Side-chain changes in a nanobody directed at a Bacteroides AHH domain-containing protein

The site on this AHH domain-containing protein from Bacteroides posed a problem of mixed chemistry. Its helices and adjoining loops placed nonpolar side chains among charged ones, and a binder covering the former risked stripping water from the latter. All structures and outcomes below came from computation, and none was measured by experiment.

Target sequence: MDVFGLRGKESFPSWMKRRKGFERHHIIPYHLKDHPIIVESGININGATNMIFLPRYESNHPTKMTHRHFRIGNEHHSAYDKEIEIELYKLSMQARLEKWSPEMMRQKILQLQHKKRRQLNNRNSYKK

Starting nanobody sequence: QVQLVESGGGLVQAGGSLRLSCTASGYNFTWVLDAWYRQAPGKERELVAAIVHYFEVMYADSVKGRFTISRDNTKNTVSLQMDSLKPEDTAVYYCNAELRTVPGILRMHFWGQGTQVTVSS

The predicted pose of the binder on its target:
Amino acid sequence: MDVFGLRGKESFPSWMKRRKGFERHHIIPYHLKDHPIIVESGININGATNMIFLPRYESNHPTKMTHRHFRIGNEHHSAYDKEIEIELYKLSMQARLEKWSPEMMRQKILQLQHKKRRQLNNRNSYKK
Amino acid sequence: QVQLVESGGGLVQAGGSLRLSCTASGYNFTWVLDAWYRQAPGKERELVAAIVHYFEVMYADSVKGRFTISRDNTKNTVSLQMDSLKPEDTAVYYCNAELRTVPGILRMHFWGQGTQVTVSS
């Protein structure tokens, strides 16, 4: 437990075995699993739609290249994580304005995951 | 210890304008959401306007083009400029701030006391 006692440790699904030269990542960061729209949508944070292999971080990891390291209290956050959280707040506000069903929320989250998967995969081509 | 203080409500004739203000004390630039909600008699509280990540703004369709949300970061004040007011805008207006005490861990909502806006025909 960190100093605030609320931070859960990141875990990965058992079906997603380690792969040489790659790191396992959550497209929507694991620490956002309790965000209201994630909860209301019923999306499994460890589900396949939210999991991706990215090249090992030291040389070509895309999240490292988009990384804006910042510190608030004892926490470090990447620019990628901040971008995702902003998108979730936007979706939450849209859901309230348009009175989305949980199924609509789920579809919007799946669309976000697909969009980010494509962006992350394209940035992985930095090794070209 | 965020405290939200609202001001600016009142009685106005249709077509008139009001500016609501909400000032947060003890509130810093963190990962926050600022929003205005309203609740008319017999109706559910509804989102009117929100600022997400500095100046990204969203509005309910019923107020687009008439209301403008803005934030003054030097004074920790969020405002709602309400122009071309209609009797249908009559409601208690509440400001809401979401503050994160630590990034990604706690999301706490703070509500203002509510301020009455009455638009006479």

Residues were numbered sequentially along each chain, without an antibody numbering scheme. Each design was made from, and compared with, the working design, meaning the best so far. Initially this was the starting nanobody, which the model could not place reliably on the target.

(1) Serine in place of Glu56 in CDR2, with methionine in place of Arg107 in CDR3, was computed to be unfavorable. Two charges were removed, but the binder's position was uncertain both before and after, so no contact could explain the decline. Neither change was kept.

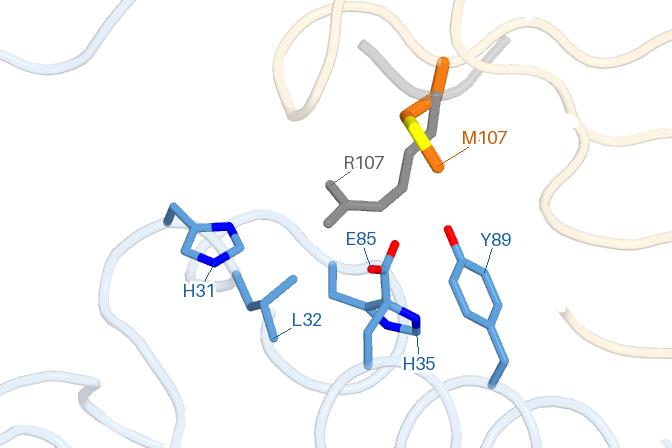
Methionine in place of binder Arg107 near target His31, Glu85 and Tyr89, with the old side chain gray, the new one orange and target residues blue. Each close-up shows one of several predicted models, with close polar atoms joined by dashes; the discussion ignores those that don't recur across predictions.

(2) The design with isoleucine in place of Ala50 in CDR2 and phenylalanine in place of Gly104 in CDR3 ranked lower. Both changes added nonpolar bulk where there had been little, yet no dependable binding arrangement emerged. They were discarded, with the cause unresolved.

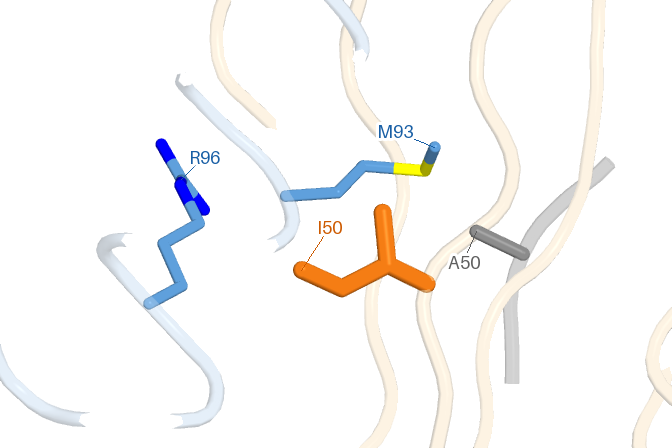
Isoleucine in place of binder Ala50, with target Met93 and Arg96.

(3) With aspartate in place of Trp31 in CDR1 and leucine in place of Val52 in CDR2, the nanobody came out behind in the prediction. Aspartate exchanged a broad aromatic surface for a small charged group, while leucine added little size. The complex remained too uncertain to assign the loss to either, and both were dropped.

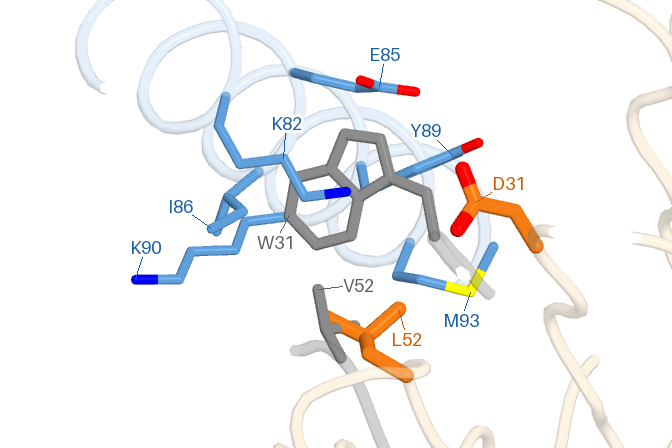
Aspartate in place of binder Trp31 and leucine in place of Val52, beside target residues including Lys82, Ile86 and Tyr89.

(4) Arginine in place of Tyr59 in CDR2, together with lysine in place of Pro103 and proline in place of Arg107 in CDR3, made the nanobody less likely to bind, by the model. Charge and backbone rigidity were both redistributed, but there was still no reliable interface to interpret. The starting sequence was retained.

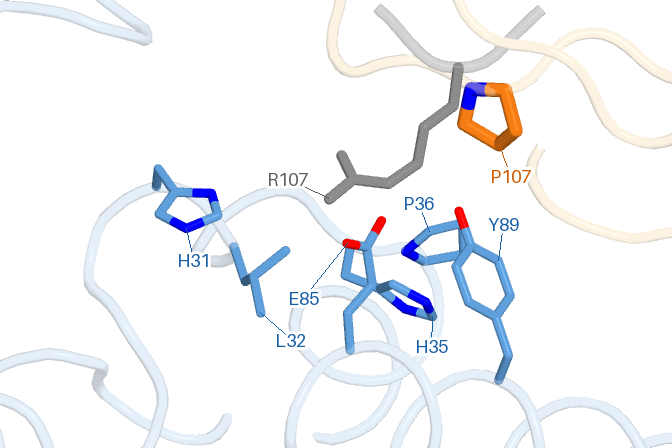
Proline in place of binder Arg107, with target residues including His35, Pro36 and Glu85.

(5) Tyrosine in place of Val102 and tryptophan in place of Pro103 left the ranking about the same. These aromatic rings at the CDR3 tip did not settle the binder on the target and were not carried forward.

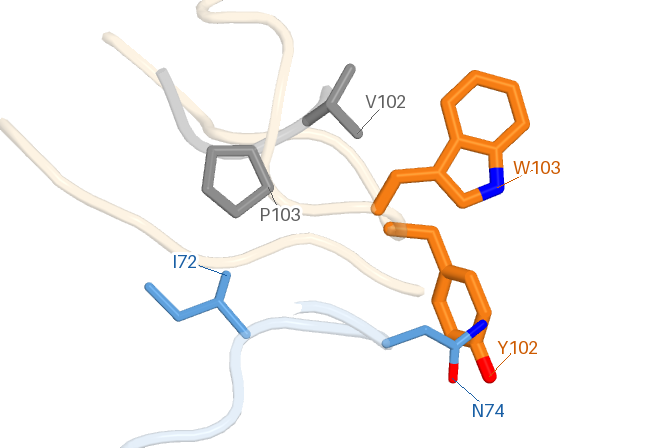
Tyrosine in place of binder Val102 and tryptophan in place of Pro103 near target Ile72 and Asn74, with the old binder superimposed on the new pose.

(6) Proline in place of His53 in CDR2 and serine in place of Ile105 in CDR3 were together computed to be favorable. The model now gave a credible placement, in which Pro53 lay against target Tyr89 and Ser105 made no persistent contact. Proline may have helped by stiffening CDR2 and presenting a nonpolar ring to the tyrosine, although an indirect effect of serine could not be excluded. This became the working design.

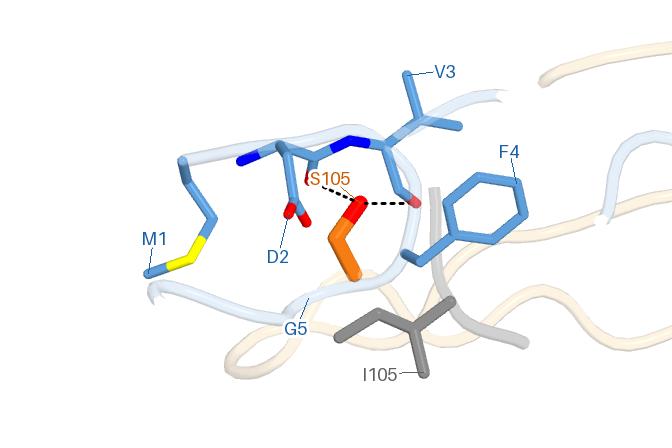
Serine in place of binder Ile105 near target Met1 through Gly5, with the old binder superimposed on the new pose.

(7) A design carrying alanine in place of Leu33 in CDR1 and leucine in place of Glu98 in CDR3 ranked higher. Leu33 had touched target Met93, whereas Ala33 met target Tyr89. Glu98 had both touched and hydrogen-bonded to that tyrosine, and Leu98 kept only the packing.

The binder shifted, bringing its Val52 against target Lys90 and moving Pro53 from target Tyr89 to Ile86. Binder Val32 and Tyr54 lost contacts, and binder Arg100 came close to the like charge of target Lys82. A compact, nonpolar surround for Tyr89 plausibly outweighed these costs. Both changes were adopted.

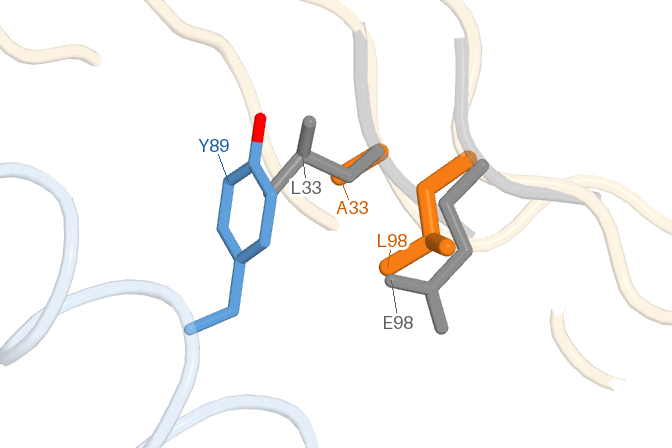
Alanine in place of binder Leu33 and leucine in place of Glu98 around target Tyr89, with the old binder superimposed on the new pose.

(8) Proline in place of Leu106 and tyrosine in place of Arg107, both in CDR3, came out ahead in the prediction. Leu106 had made no lasting contact, and Pro106 only grazed target Asp34. Arg107 had formed a salt bridge with target Glu85. Tyr107 instead hydrogen-bonded to that glutamate and spread across target Leu32, Asp34, His35, Pro36 and Tyr89.

As the binder moved again, its Trp31 gained packing against target Lys82 and a backbone hydrogen bond to Tyr89. Binder Arg100 left Lys82 but also lost its own salt bridge with Glu85. Broad coverage by the ring seemed to be worth more than the ion pairs, though proline may have helped shape the loop. The working design took both changes.

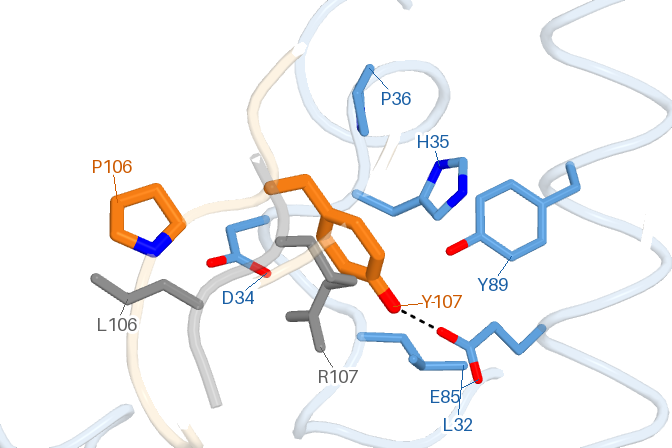
Proline in place of binder Leu106 and tyrosine in place of Arg107 near target Asp34, His35, Pro36 and Glu85, with the old binder superimposed on the new pose.

(9) With tyrosine in place of Glu56 in CDR2 and methionine in place of Leu98 in CDR3, the design ranked far lower. Tyr56 still touched target Lys90 but could not reproduce the glutamate's salt bridge. Met98 stayed against target Pro36 and Tyr89, without the backbone hydrogen bond that Leu98 had by then formed to Tyr89. Binder Pro53 also lost target Ile86. Either missing polar interaction could have contributed, and neither change was kept.

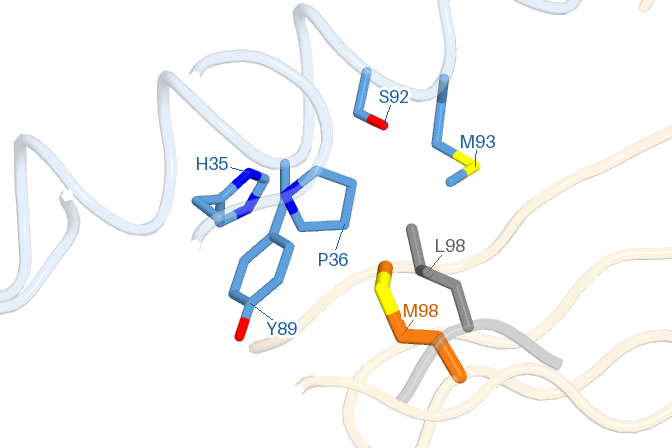
Methionine in place of binder Leu98, with target residues including Pro36, Tyr89 and Met93.

(10) Three CDR2 changes, phenylalanine in place of Val52, aspartate in place of Tyr54 and threonine in place of Val57, made binding more likely, by the model. Val52 had been touching only target Tyr89, while Phe52 reached Tyr89, Lys90 and Met93. Asp54 exchanged the tyrosine's contact with target Ile86 for a salt bridge to Lys90. Position 57 had no consistent partner in either form.

Binder Met58 gained target Gln94, although the backbone hydrogen bond from binder Trp31 was lost, as were contacts of Leu47 and Pro53 with target Arg96 and Tyr89, respectively. Fuller coverage of the helix and another acid beside the lysine were both plausible sources of the gain. All three changes entered the working design.

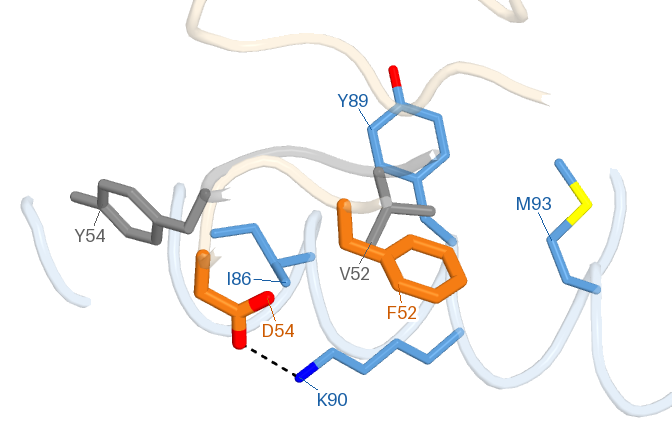
Phenylalanine in place of binder Val52 and aspartate in place of Tyr54, with target Ile86, Tyr89, Lys90 and Met93.

(11) The prediction was essentially unchanged by phenylalanine in place of Tyr107 and glutamine in place of His109 in CDR3. Phe107 lacked the hydrogen bond to target Glu85, but it kept the packing against Asp34, His35 and Pro36, added Leu32 and Glu85, and formed a backbone hydrogen bond to Asp34. Gln109 lost the histidine's hydrogen bond to target Arg96. Binder Arg100 traded a hydrogen bond with target His31 for a salt bridge with Asp34.

The ring at position 107 thus appeared to matter more than its hydroxyl, although gains and losses may have cancelled. The working design stayed as it was.

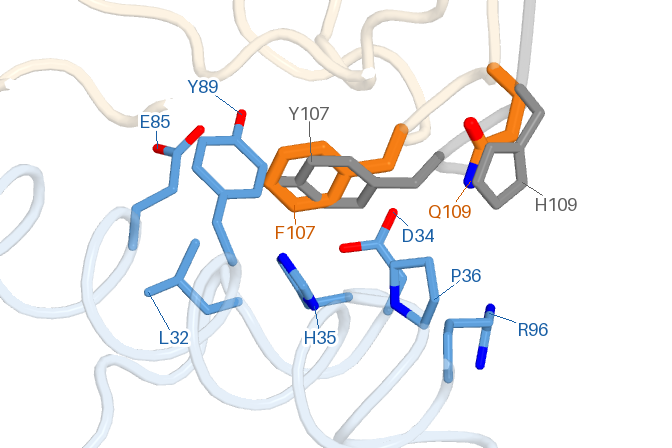
Phenylalanine in place of binder Tyr107 and glutamine in place of His109, with target residues including Asp34, Glu85 and Arg96.

(12) Methionine in place of Glu56 in CDR2, combined with glycine in place of Arg100 in CDR3, was computed to be strongly unfavorable. Met56 touched target Lys90 without pairing with its charge. Gly100 lost the arginine's hydrogen bonds to target His31, including the one to its backbone. The binder shifted, and its Trp31, Ala33 and Leu98 parted from target Lys82, Tyr89 and Pro36, respectively. Removing polar anchors in separate loops probably loosened the fit, and both changes were rejected.

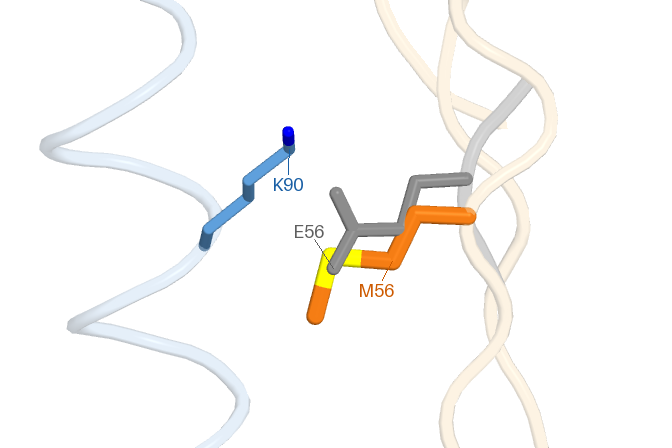
Methionine in place of binder Glu56, with target Lys90.

(13) The design bearing tryptophan in place of Phe52 in CDR2 and asparagine in place of Gly104 in CDR3 came out far behind in the prediction. Trp52 met the same target residues as phenylalanine, namely Tyr89, Lys90 and Met93, and Asn104 lost only a marginal contact with target Leu6. Elsewhere, binder Pro53 left target Ile86 and binder Arg100 lost a hydrogen bond to target His31.

These differences did not fully explain so large a decline. The indole may have crowded the helix, or CDR3 may have needed the flexibility of glycine. Neither change was retained.

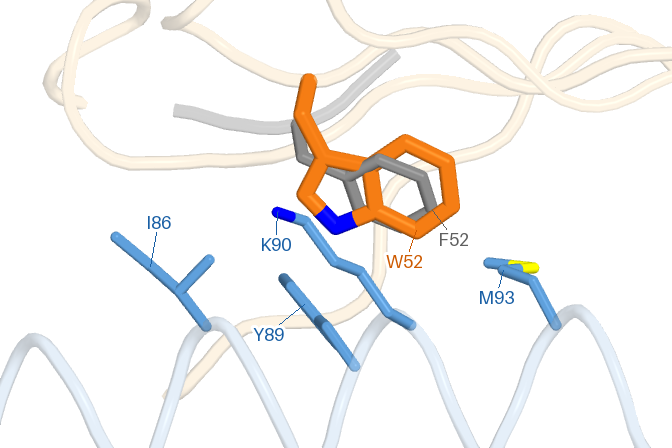
Tryptophan in place of binder Phe52, with target Ile86, Tyr89, Lys90 and Met93.

(14) With threonine in place of Glu56 in CDR2 and phenylalanine in place of Pro103 in CDR3, the design ranked about level. Thr56 replaced the salt bridge to target Lys90 with a hydrogen bond. Pro103 had merely brushed target Leu6 and Glu75, whereas Phe103 rested against Leu6 and His31. Binder Tyr37 also gained contact with target Arg96. A neutral polar partner may have sufficed for the lysine, or the new packing may have offset a loss. The changes were not adopted.

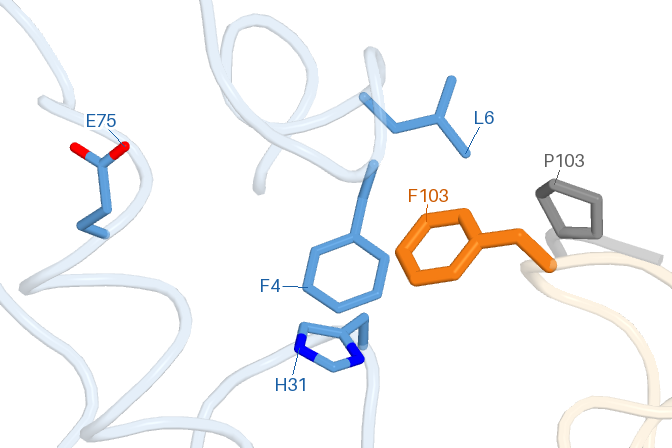
Phenylalanine in place of binder Pro103, with target Phe4, Leu6, His31 and Glu75.

(15) Methionine in place of Leu99 and leucine in place of Tyr107, both in CDR3, left the nanobody much less likely to bind, by the model. Met99 lost a faint contact with target Tyr89. Leu107 lay against target Glu85 and Tyr89, giving up the hydrogen bond to Glu85 and the loop from Asp34 to Pro36.

The binder shifted, its Trp31 left target Lys82, and Leu98 lost both target Pro36 and the backbone hydrogen bond to Tyr89. A restored salt bridge between binder Arg100 and target Glu85 did not compensate. Loss of the aromatic ring was the likelier cause, though it was not tested alone, and both changes were discarded.

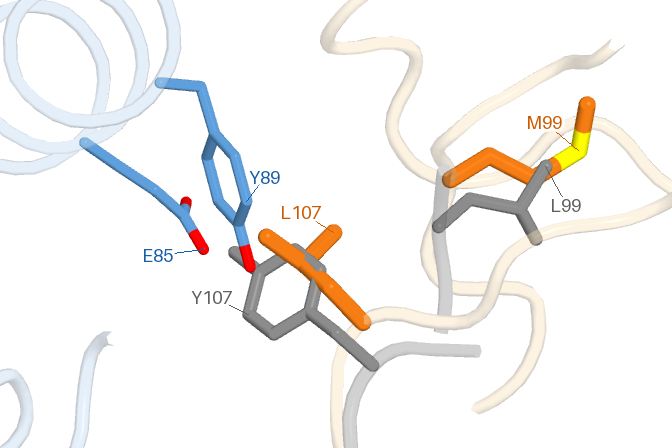
Methionine in place of binder Leu99 and leucine in place of Tyr107 near target Glu85 and Tyr89, with the old binder superimposed on the new pose.

Design 10 was the best overall. It ranked far higher than the starting nanobody and had a confidently predicted interface. It carried Ala33, Phe52, Pro53, Asp54, Thr57, Leu98, Ser105, Pro106 and Tyr107 as its changes.

Final nanobody sequence: QVQLVESGGGLVQAGGSLRLSCTASGYNFTWVADAWYRQAPGKERELVAAIFPDFETMYADSVKGRFTISRDNTKNTVSLQMDSLKPEDTAVYYCNALLRTVPGSPYMHFWGQGTQVTVSS

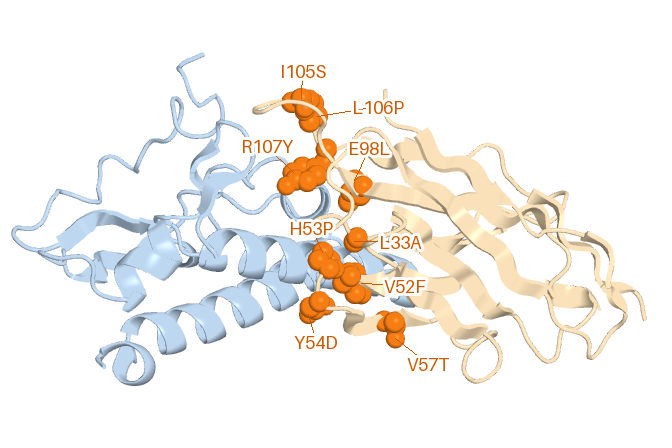
The whole final complex, with the target pale blue, the binder pale orange and side chains that differ from the start shown as orange spheres.

Because the changes came in groups, preferences at single positions remained inferences. The predictions favored close nonpolar coverage of the target helix, with binder Ala33, Phe52 and Leu98 around Tyr89, Pro53 against Ile86 and Trp31 against Lys82. Binder Leu47, Ala50 and Met58 extended this surface over the region of target Met93 and Leu97. The target loop from Asp34 to Pro36 was best served by an aromatic ring at binder position 107, either tyrosine or phenylalanine.

Around this core, the predictions favored polar partners for target Lys90, supplied by binder Asp54 and Glu56, with threonine tolerated at 56 in one combination. Binder Arg100 hydrogen-bonded to target His31, while the bond from binder His109 to target Arg96 appeared less essential. The combinations to avoid, by the model, were those that put methionine or tyrosine at 56, removed the side chain at 100, replaced the ring at 107 with leucine, or paired tryptophan at 52 with the loss of Gly104.